Editing a minibinder against a Marseilleviridae DUF1868 domain-containing protein

Target sequence: MMKISQDGIYQPFYGVTVLSKNLDKETFLIEEEIWKSSLSSAFSPLPFESYHMTVFDLVVPENSQTKEKFGNFLSQNRVLLNKIAQECQKEREFVARLKRIYWTKGTLGIELEPCFDRRIRERISKRAGIKDNLGYTFHMTLAYRYKDRVLSEQEIESLKKVIRRVFPSGFAKFERPKLHMFESMREFICCE

Starting binder, 63 residues: NDFDDDDRFRRIDRKLKEIRDGDFPSRRERLRELRRVLRELGIDFTDAQYEALFALNFGDDDR

Folding the sequences together gives this model.
């Protein structure tokens, strides 16, 4: 299943995840900067309202990738998902240190070092029966890539300046972890 | 494209290190100093955000 088309159009992609929404107020400037810059020739910016840090990705079966089948998946797993949400309710809002801007074949984002108790991942892992990736790197995705071209640090410089303005402390602010569902990468709907 | 080269962020990191390494009577006094220093730099976190910053990034010897 593709998250974004070769023309930069976000596609249906269904799932559930535990994430923390970003709380900083000027993040619209980041989205705006990506649209204005040469980066938009290779990346399709996400809406600033969707900016978040994923805490733990839940597995979404490949055979649940229609709206009807996804609805059935949610229904069949209601008790488990409620228990995961209960684990999230034990947590508090937090901040995360900005480490660097990065880009891959798939995404453009900010690597983060969160100031929170990683044991929430272990608790979710045990309840869900999903292996905890101990090497997981926390991040906030800003855009998905749709064109494979070489980028330079010069193309990033104006974005870096905007990010410094939006996060003047060097930390980004996040809600407590919460269970979310999504039907594309553009929007995450809180299940609480 | 690391953020470690930013002068403002380096200044903040230095202050955080000074608070972590400093000699304070209690955890409460160290947290109060953290709050005071960051506020002087124009940074305003909620109590939960200060606690998150303090407990997980500095270590917490007062458990």
């Amino acid at each position: 299943m593709m998250k974004i088309s070769q023309d930069g159009i976000y596609q249906p992609f269904y799932g559930v995840t535990v994430l923390s929404k970003n709380l900083d107020k000027e993040t619209f400037l980041i989205e705006e900067e990506i649209w204005k810059s040469s980066l938009s020739s290779a990346f399709s910016p996400l809406p600033f309202e969707s900016y978040h840090m994923t805490v733990f990705d839940l597995v979404v079966p490949e055979n649940s990738q229609t709206k009807e089948k996804f609805g059935n998946f949610l229904s069949q797993n209601r008790v488990l998902l409620n228990k995961i949400a209960q684990e999230c309710q034990k947590e508090r809002e937090f901040v995360a240190r900005l480490k660097r801007i990065y880009w891959t074949k798939g995404t453009l984002g900010i690597e983060l070092e969160p100031c929170f108790d990683r044991r929430i991942r272990e608790r979710i892992s045990k309840r869900a029966g999903i292996k905890d990736n101990l090497g997981y790197t926390f991040h906030m995705t800003l855009a998905y890539r749709y064109k494979d071209r070489v980028l330079s640090e010069q193309e990033i410089e104006s974005l870096k300046k905007v990010i410094r303005r939006v996060f003047p402390s060097g930390f980004a602010k996040f809600e407590r972890p919460k269970l979310h569902m999504f039907e594309s990468m553009r929007e995450f709907i809180c299940c609480e | 494209n690391d953020f470690d080269d930013d002068d403002r962020f380096r200044r903040i990191d230095r202050k955080l290190k000074e608070i972590r390494d400093g000699d304070f009577p209690s955890r409460r006094e160290r947290l109060r100093e953290l709050r005071r220093v960051l506020r002087e730099l124009g940074i305003d976190f909620t109590d939960a955000q200060y606690e998150a910053l303090f407990a997980l990034n500095f270590g917490d010897d007062d458990r």

The site on this DUF1868 protein has two neighbouring parts. In one, the binder's N-terminal loop and first helix lie against target strand residues R97 to I101, helix residues K160, I163 and R164, and the loop around P168 and S169. In the other, the binder's third helix and the loop before it cover target E93, F94, V95, C115, F116, F171 and K173.

All structures and binding effects here are computed, and none is a laboratory measurement. Each round edits the incumbent, meaning the best design so far, and is compared with it. Edited positions always belong to the binder.

Round 1 is A to D at position 55 with L to Y at position 56. This variant is predicted to bind far more tightly than the starting design. Both positions sit in the third helix. A55 has no steady contact, whereas D55 forms a salt bridge with target R92, as binder E51 now does too. L56 lies against target C115 and F116, while Y56 touches C115 and E113 and hydrogen bonds to the latter. Both edits give a charged target residue a polar partner, which plausibly explains the gain, though their shares cannot be separated. Both are carried forward.

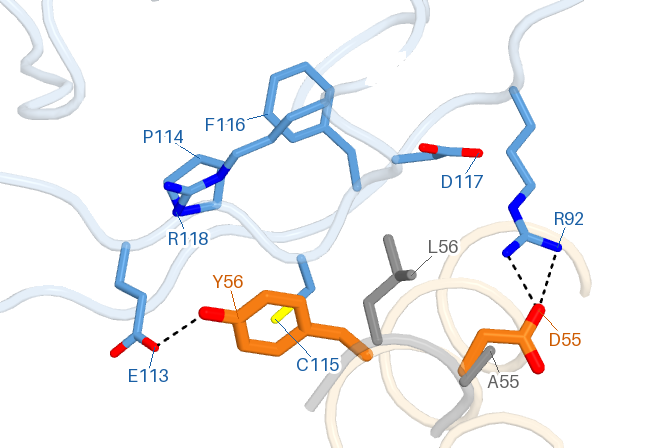
A to D at position 55 and L to Y at position 56 near target R92, E113 and C115, with old side chains gray, new ones orange and target residues blue. These views use one predicted model apiece and draw its polar contacts as dashes; only those that persist from model to model count as bonds in the text.

Round 2 is F to Y at position 45 with Q to I at position 49. Grafting these onto the incumbent greatly loosens its predicted grip. In the incumbent, loop residue F45 rests on target V95, F171 and K173, and Q49 in the third helix hydrogen bonds to target E93. The variant cannot be placed with confidence, so there are no new contacts to interpret. The incumbent stays.

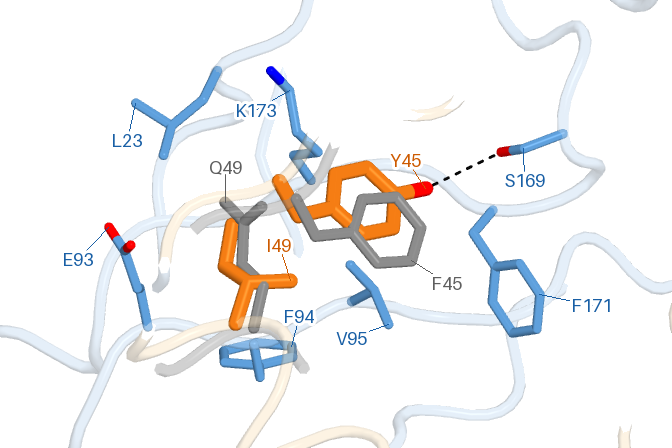
F to Y at position 45 and Q to I at position 49, with target E93, V95, F171 and K173.

Round 3 is D to P at position 7 with D to L at position 61. The modelled interface binds better. Neither position holds a steady target contact before or after, and the one addition is binder N1 touching target W103. Proline might suit the start of the first helix, but the contacts do not really explain the result. Both edits join the incumbent.

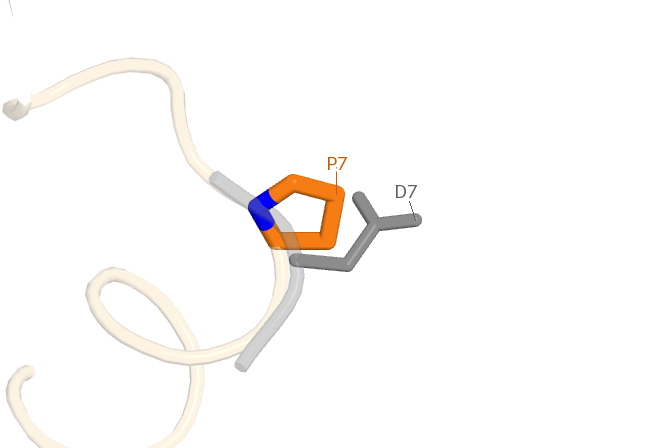
D to P at position 7, with no target residue near enough to draw.

Round 4 is D to L at position 6 with Q to I at position 49. Edited this way, the binder is expected to bind much less strongly. In the N-terminal loop, L6 trades a salt bridge with target R164 for packing on the same residue. I49 touches target E93, F94, V95 and K173, but cannot make glutamine's hydrogen bond to E93. Binder N1 also loses its backbone pairing with target I101. Any of these could contribute, and the pair is dropped.

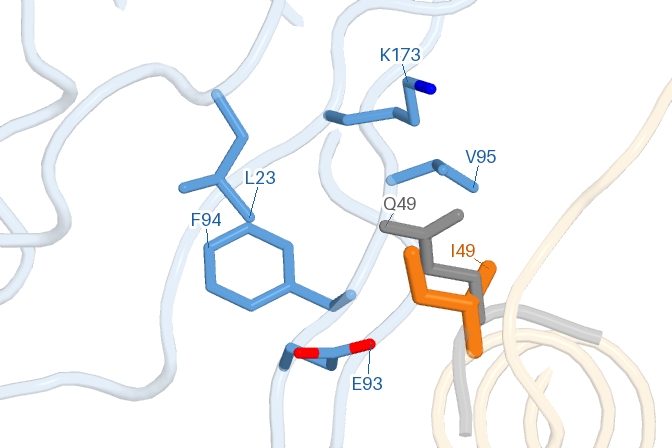
Q to I at position 49, with target E93, F94, V95 and K173.

Round 5 is N to S at position 1 with Q to I at position 49. In silico, this should lower affinity sharply. S1 keeps the backbone pairing with target I101, but loses asparagine's additional hydrogen bond there and its contact with target W103. I49 again gives up the bond to target E93, and binder D44 loses a backbone hydrogen bond to target K173. Both parts of the site thus lose polar contacts, and neither edit is kept.

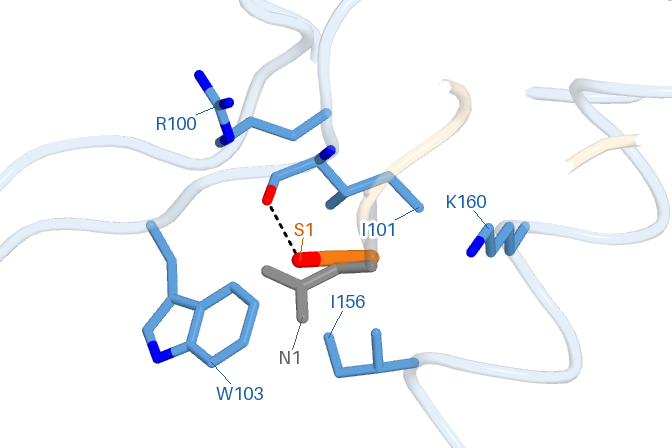
N to S at position 1, with target R100, I101 and W103.

Round 6 alters the binder by I to V at position 12 and Q to I at position 49. Its computed grip is thereby much loosened. In the first helix, I12 touches target S169, whereas the shorter V12 touches target F171. I49 behaves as before, and the bond from binder D44 to target K173 again disappears. The recurring pattern casts suspicion on I49, perhaps because it sets a hydrocarbon against the carboxylate of target E93. The incumbent stands.

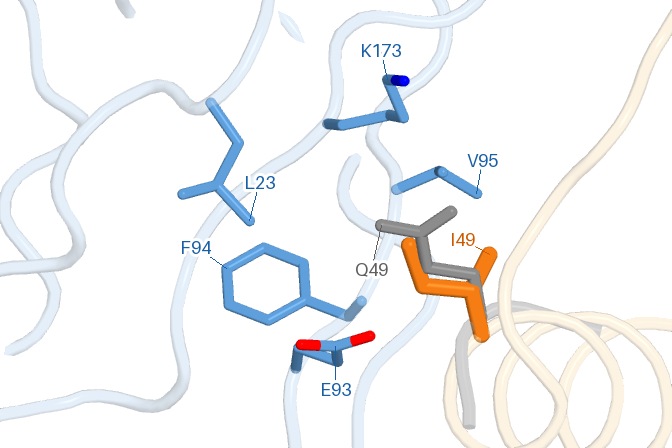
Q to I at position 49 beside target E93, V95 and K173.

Round 7 is I to Q at position 43 with A to R at position 48. This variant is predicted to bind far less tightly. Loop residue I43 simply rests on target S169, while Q43 hydrogen bonds to target D24, S169 and the backbone of F171. In the third helix, R48 keeps alanine's contact with target E93 but brings a positive charge close to target R92, and binder D55 loses its salt bridge there. Repulsion may outweigh the new hydrogen bonds, which also carry a cost in displaced water. Both edits are discarded.

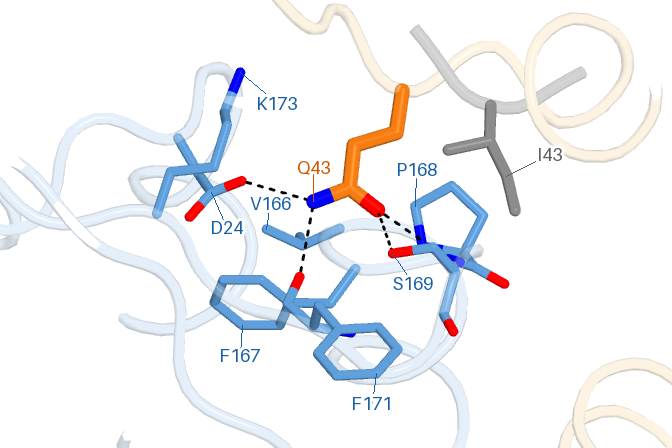
I to Q at position 43 near target D24, S169 and F171, with the old binder laid onto the new pose.

Round 8 is F to V at position 9 with Q to I at position 49. Grafting these on loosens the predicted grip. F9, in the first helix, lies against target S169 and G170, while V9 only grazes that loop and target R97. Valine is probably too small to replace the ring, although I49 also lacks the hydrogen bond to target E93, so the cause is unclear. Nothing is carried forward.

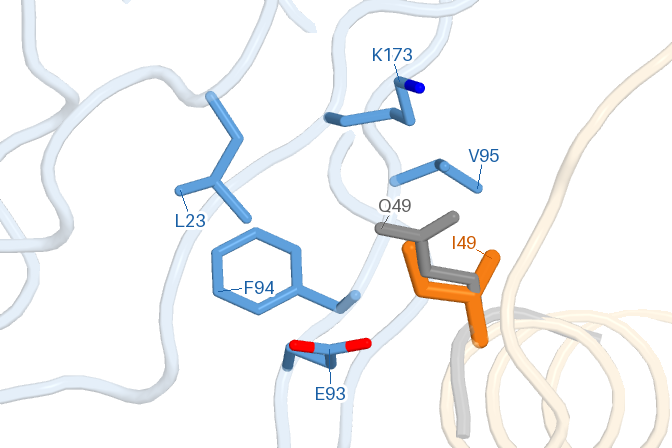
Q to I at position 49, with target L23, E93, F94 and V95.

Round 9 is F to E at position 45 with Y to I at position 56. The interface is computed to bind far worse. The edits replace the ring on target V95 and F171 with a charge and remove the hydroxyl that bonds to target E113. Either could be costly, but no reliable pose emerges to show what the new residues do. The incumbent remains.

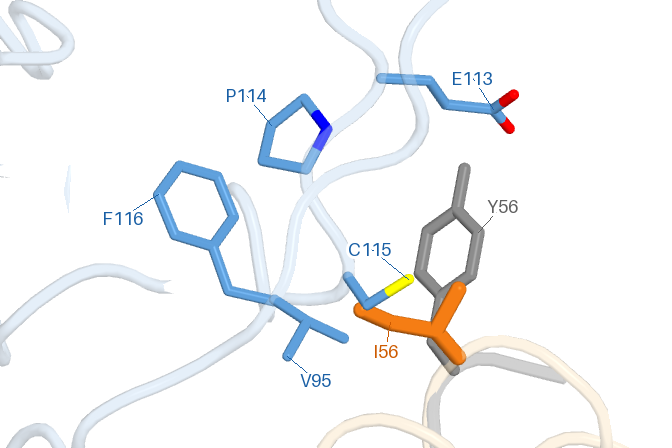
Y to I at position 56 near target E113, C115 and F116, with the variant laid onto the earlier design's pose.

Round 10 is D to L at position 6 with R to L at position 8. So edited, the binder is expected to bind more strongly. L6 again exchanges the salt bridge with target R164 for packing. R8, in the first helix, hydrogen bonds to the backbone of target P168, whereas L8 lies against P168 and S169. The N-terminus also rearranges, with binder D2 pairing with the backbone of target K99 as N1 leaves target I101.

The leucines plausibly cover a nonpolar surface made of the proline ring and the arginine's carbon chain. L6 also appears in round 4, so its effect evidently depends on its companion or is masked by it. Both edits enter the incumbent.

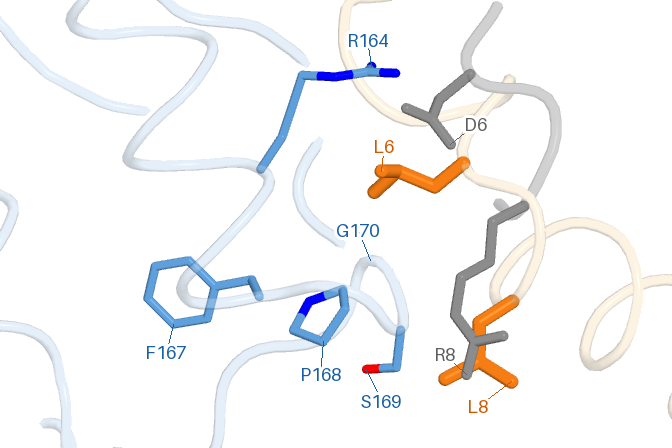
D to L at position 6 and R to L at position 8, with target R164, P168 and S169.

Round 11 is N to E at position 1 with D to Y at position 2. In silico, affinity should fall a long way. E1 leaves target K99 for a salt bridge with R100 and backbone pairing with I101. Y2 still touches target R100, but loses aspartate's salt bridge with K160 and its backbone pairing with K99. Binder L8 and F9 also lose contact with target P168 and F171, respectively. The new salt bridge apparently cannot pay for this rearrangement, and the pair is dropped.

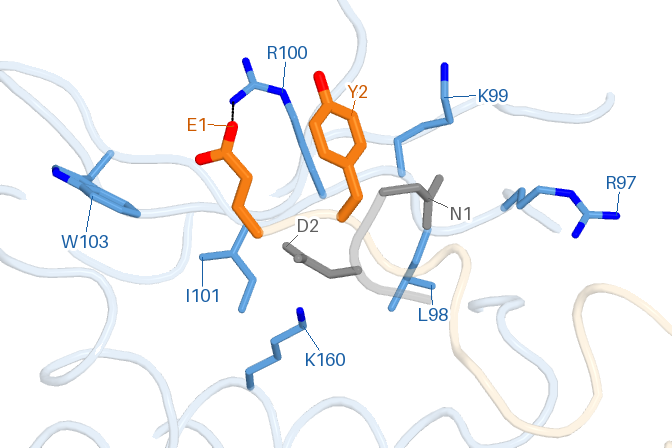
N to E at position 1 and D to Y at position 2, with target K99, R100, I101 and K160.

Round 12 alters the binder by L to W at position 6 and D to F at position 55. Its modelled grip is thereby greatly weakened. W6 reaches beyond target R164 to F167 and P168, but binder L8 comes off P168, perhaps crowded out. F55 gives up the salt bridge with target R92 and finds no steady contact in return. Extra bulk seems a poor exchange here, and neither edit is kept.

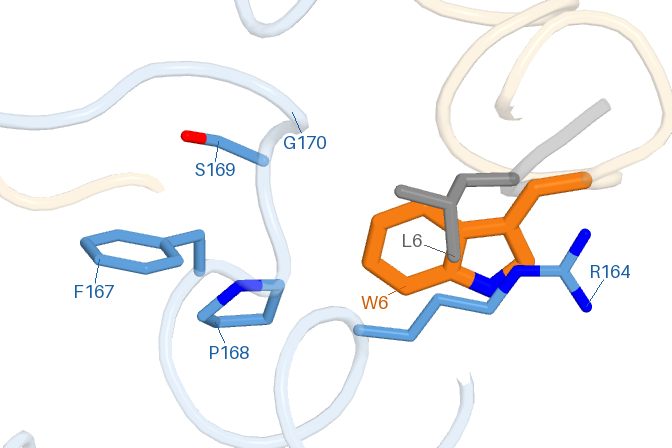
L to W at position 6, with target R164, F167 and P168.

Round 13 applies I to V at position 12 and Q to I at position 49 to the present incumbent. The variant is predicted to bind far less tightly. I12 now spans target S169 and F171, while V12 reaches only F171. I49 touches the same residues as glutamine, without the hydrogen bond to target E93, and binder E51 loses its salt bridge with target R92. The result echoes round 6 on a different background, and the incumbent holds.

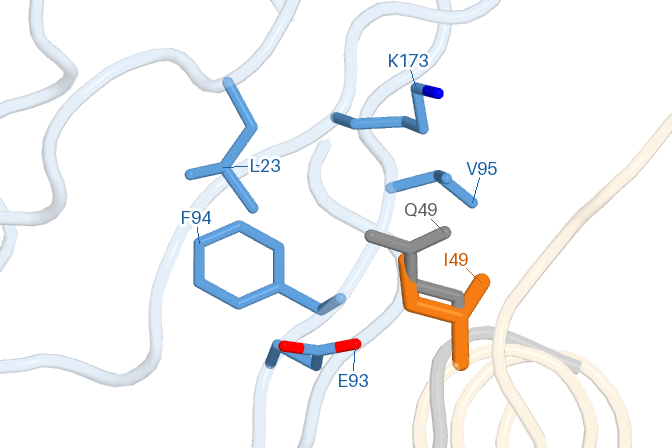
Q to I at position 49 among target E93, F94, V95 and K173.

Round 14 is I to Q at position 12 with D to Q at position 44. Grafting these on markedly loosens the computed grip. Q12 replaces packing on target S169 and F171 with a hydrogen bond to the S169 backbone, and binder L8 and F9 each lose a contact. Loop residue Q44 keeps its backbone bond to target K173. The visible changes point toward a disturbed hydrophobic cluster on the first helix, though the lost charge at 44 could matter too. Both edits are discarded.

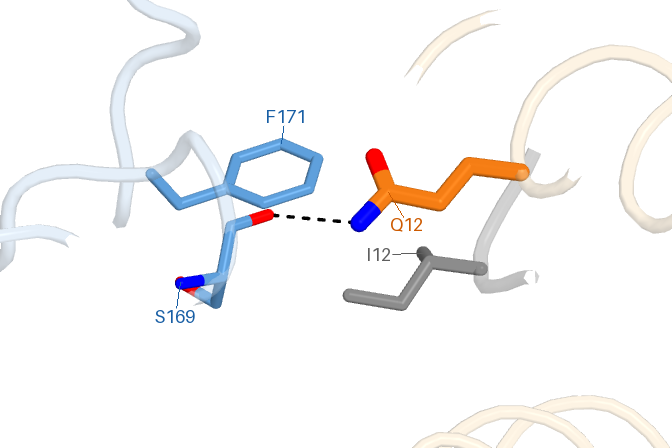
I to Q at position 12, with target S169 and F171.

Round 15 is F to K at position 3 with L to R at position 6. The modelled interface binds far worse. F3 nestles among target L98, K99, R100, I101, I163 and R164. With lysine there the pose shifts, and K3 touches target Y102 and R100, whose charge it shares. R6 leaves target R164 for salt bridges with E153 and E157, but also sits near positive K160. Losing an aromatic anchor while adding positive charge to a basic surface is the likely problem. The incumbent stays.

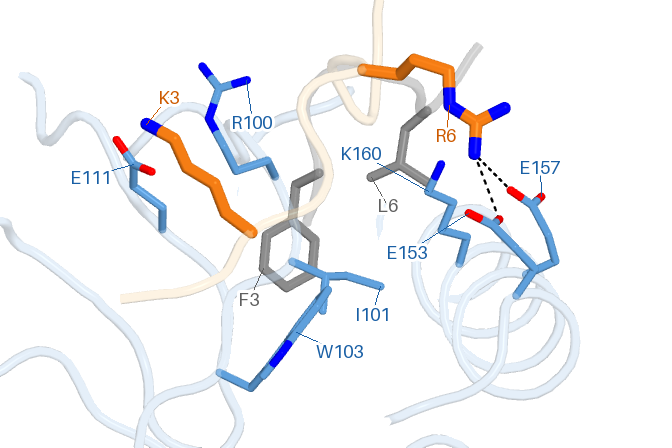
F to K at position 3 and L to R at position 6 near target R100, E153, E157 and K160, with the old binder laid onto the new pose.

Round 16 is L to F at position 8 with A to N at position 52. With these edits, the binder is expected to bind much less strongly. F8 keeps leucine's contact with target S169 but loses P168. In the third helix, A52 touches target F94, and N52 adds contact with C115 and hydrogen bonds to the V95 and C115 backbones. Binder D2 loses its pairing with target K99. The larger residues may fit awkwardly, but the contacts do not clearly account for so large a drop. Neither is kept.

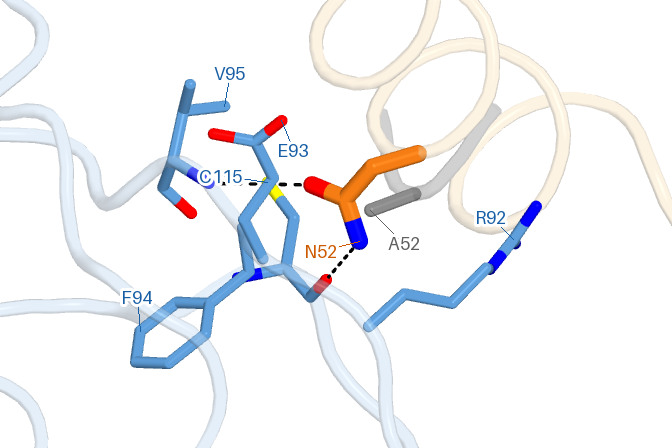
A to N at position 52, with target F94, V95 and C115.

Round 17 is Q to I at position 49 with D to R at position 55. In silico, this should lower affinity. I49 once more lacks the hydrogen bond to target E93, and R55 makes no steady contact where aspartate pairs with target R92. Two polar links are lost without replacement, which probably accounts for the decline. The incumbent is unchanged.

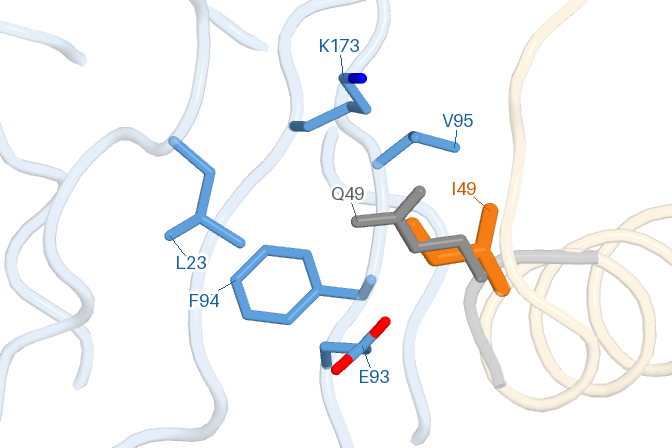
Q to I at position 49 next to target E93, F94 and K173.

Round 18 alters the binder by F to Y at position 45 and Y to D at position 56. Its predicted grip is thereby loosened. The pose shifts, and Y45 sits on target R92 and E93, bonding to the E93 backbone, away from phenylalanine's place on V95, F171 and K173. D56 leaves target E113 and C115 for a salt bridge with R92. These new contacts seem not to make up for the original seating, and the pair is dropped.

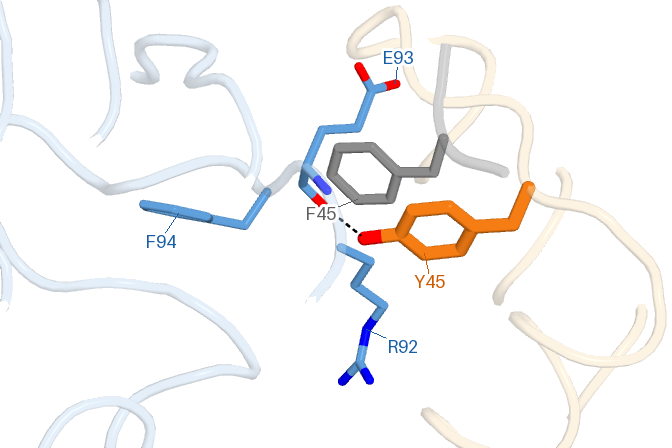
F to Y at position 45 near target R92, E93 and F94, with the old binder laid onto the new pose.

The best design overall comes from round 10. It carries L6, P7, L8, D55, Y56 and L61, has a confidently modelled interface, and is predicted to bind far better than the starting binder.

Final sequence: NDFDDLPLFRRIDRKLKEIRDGDFPSRRERLRELRRVLRELGIDFTDAQYEALFDYNFGDLDR

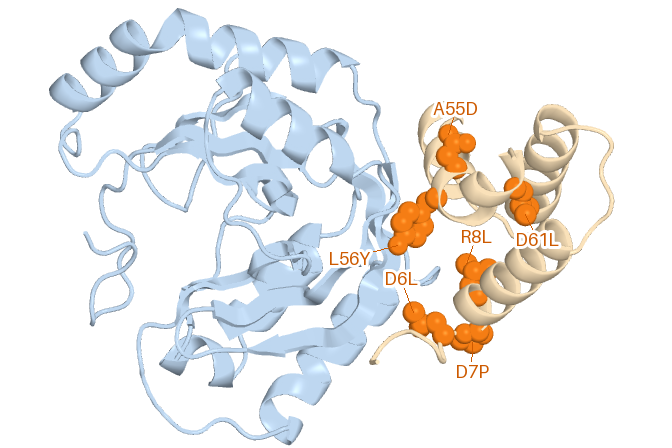
The final complex, with the target pale blue, the binder pale orange and side chains that differ from the start as orange spheres.

So what does this target want? Every edit is tested in a pair, so individual preferences remain inferences. In the first part of the site, the predictions favor a hydrophobic face: binder F3 among target L98, I101 and I163, leucines at 6 and 8 on target R164 and P168, and binder F9 and I12 against the stretch from target S169 to F171. Acidic binder residues D2, D4 and D5 meet target K160, R97 and R164, respectively. P7 and L61 come with a predicted gain but make no steady contact.

In the second part, the predictions favor binder F45 on target V95 and F171, small residues at 48 and 52, and specific polar partners: binder T46 and Q49 for target E93, E51 and D55 for target R92, and Y56 for target E113. They argue against isoleucine at 49, which fares worse with every companion tried, against positive charges near target R92, R100 or K160, and against shrinking the hydrophobic anchors or making them polar. Extra bulk or hydrogen bonds bring no predicted benefit in the variants where they come at the expense of these contacts.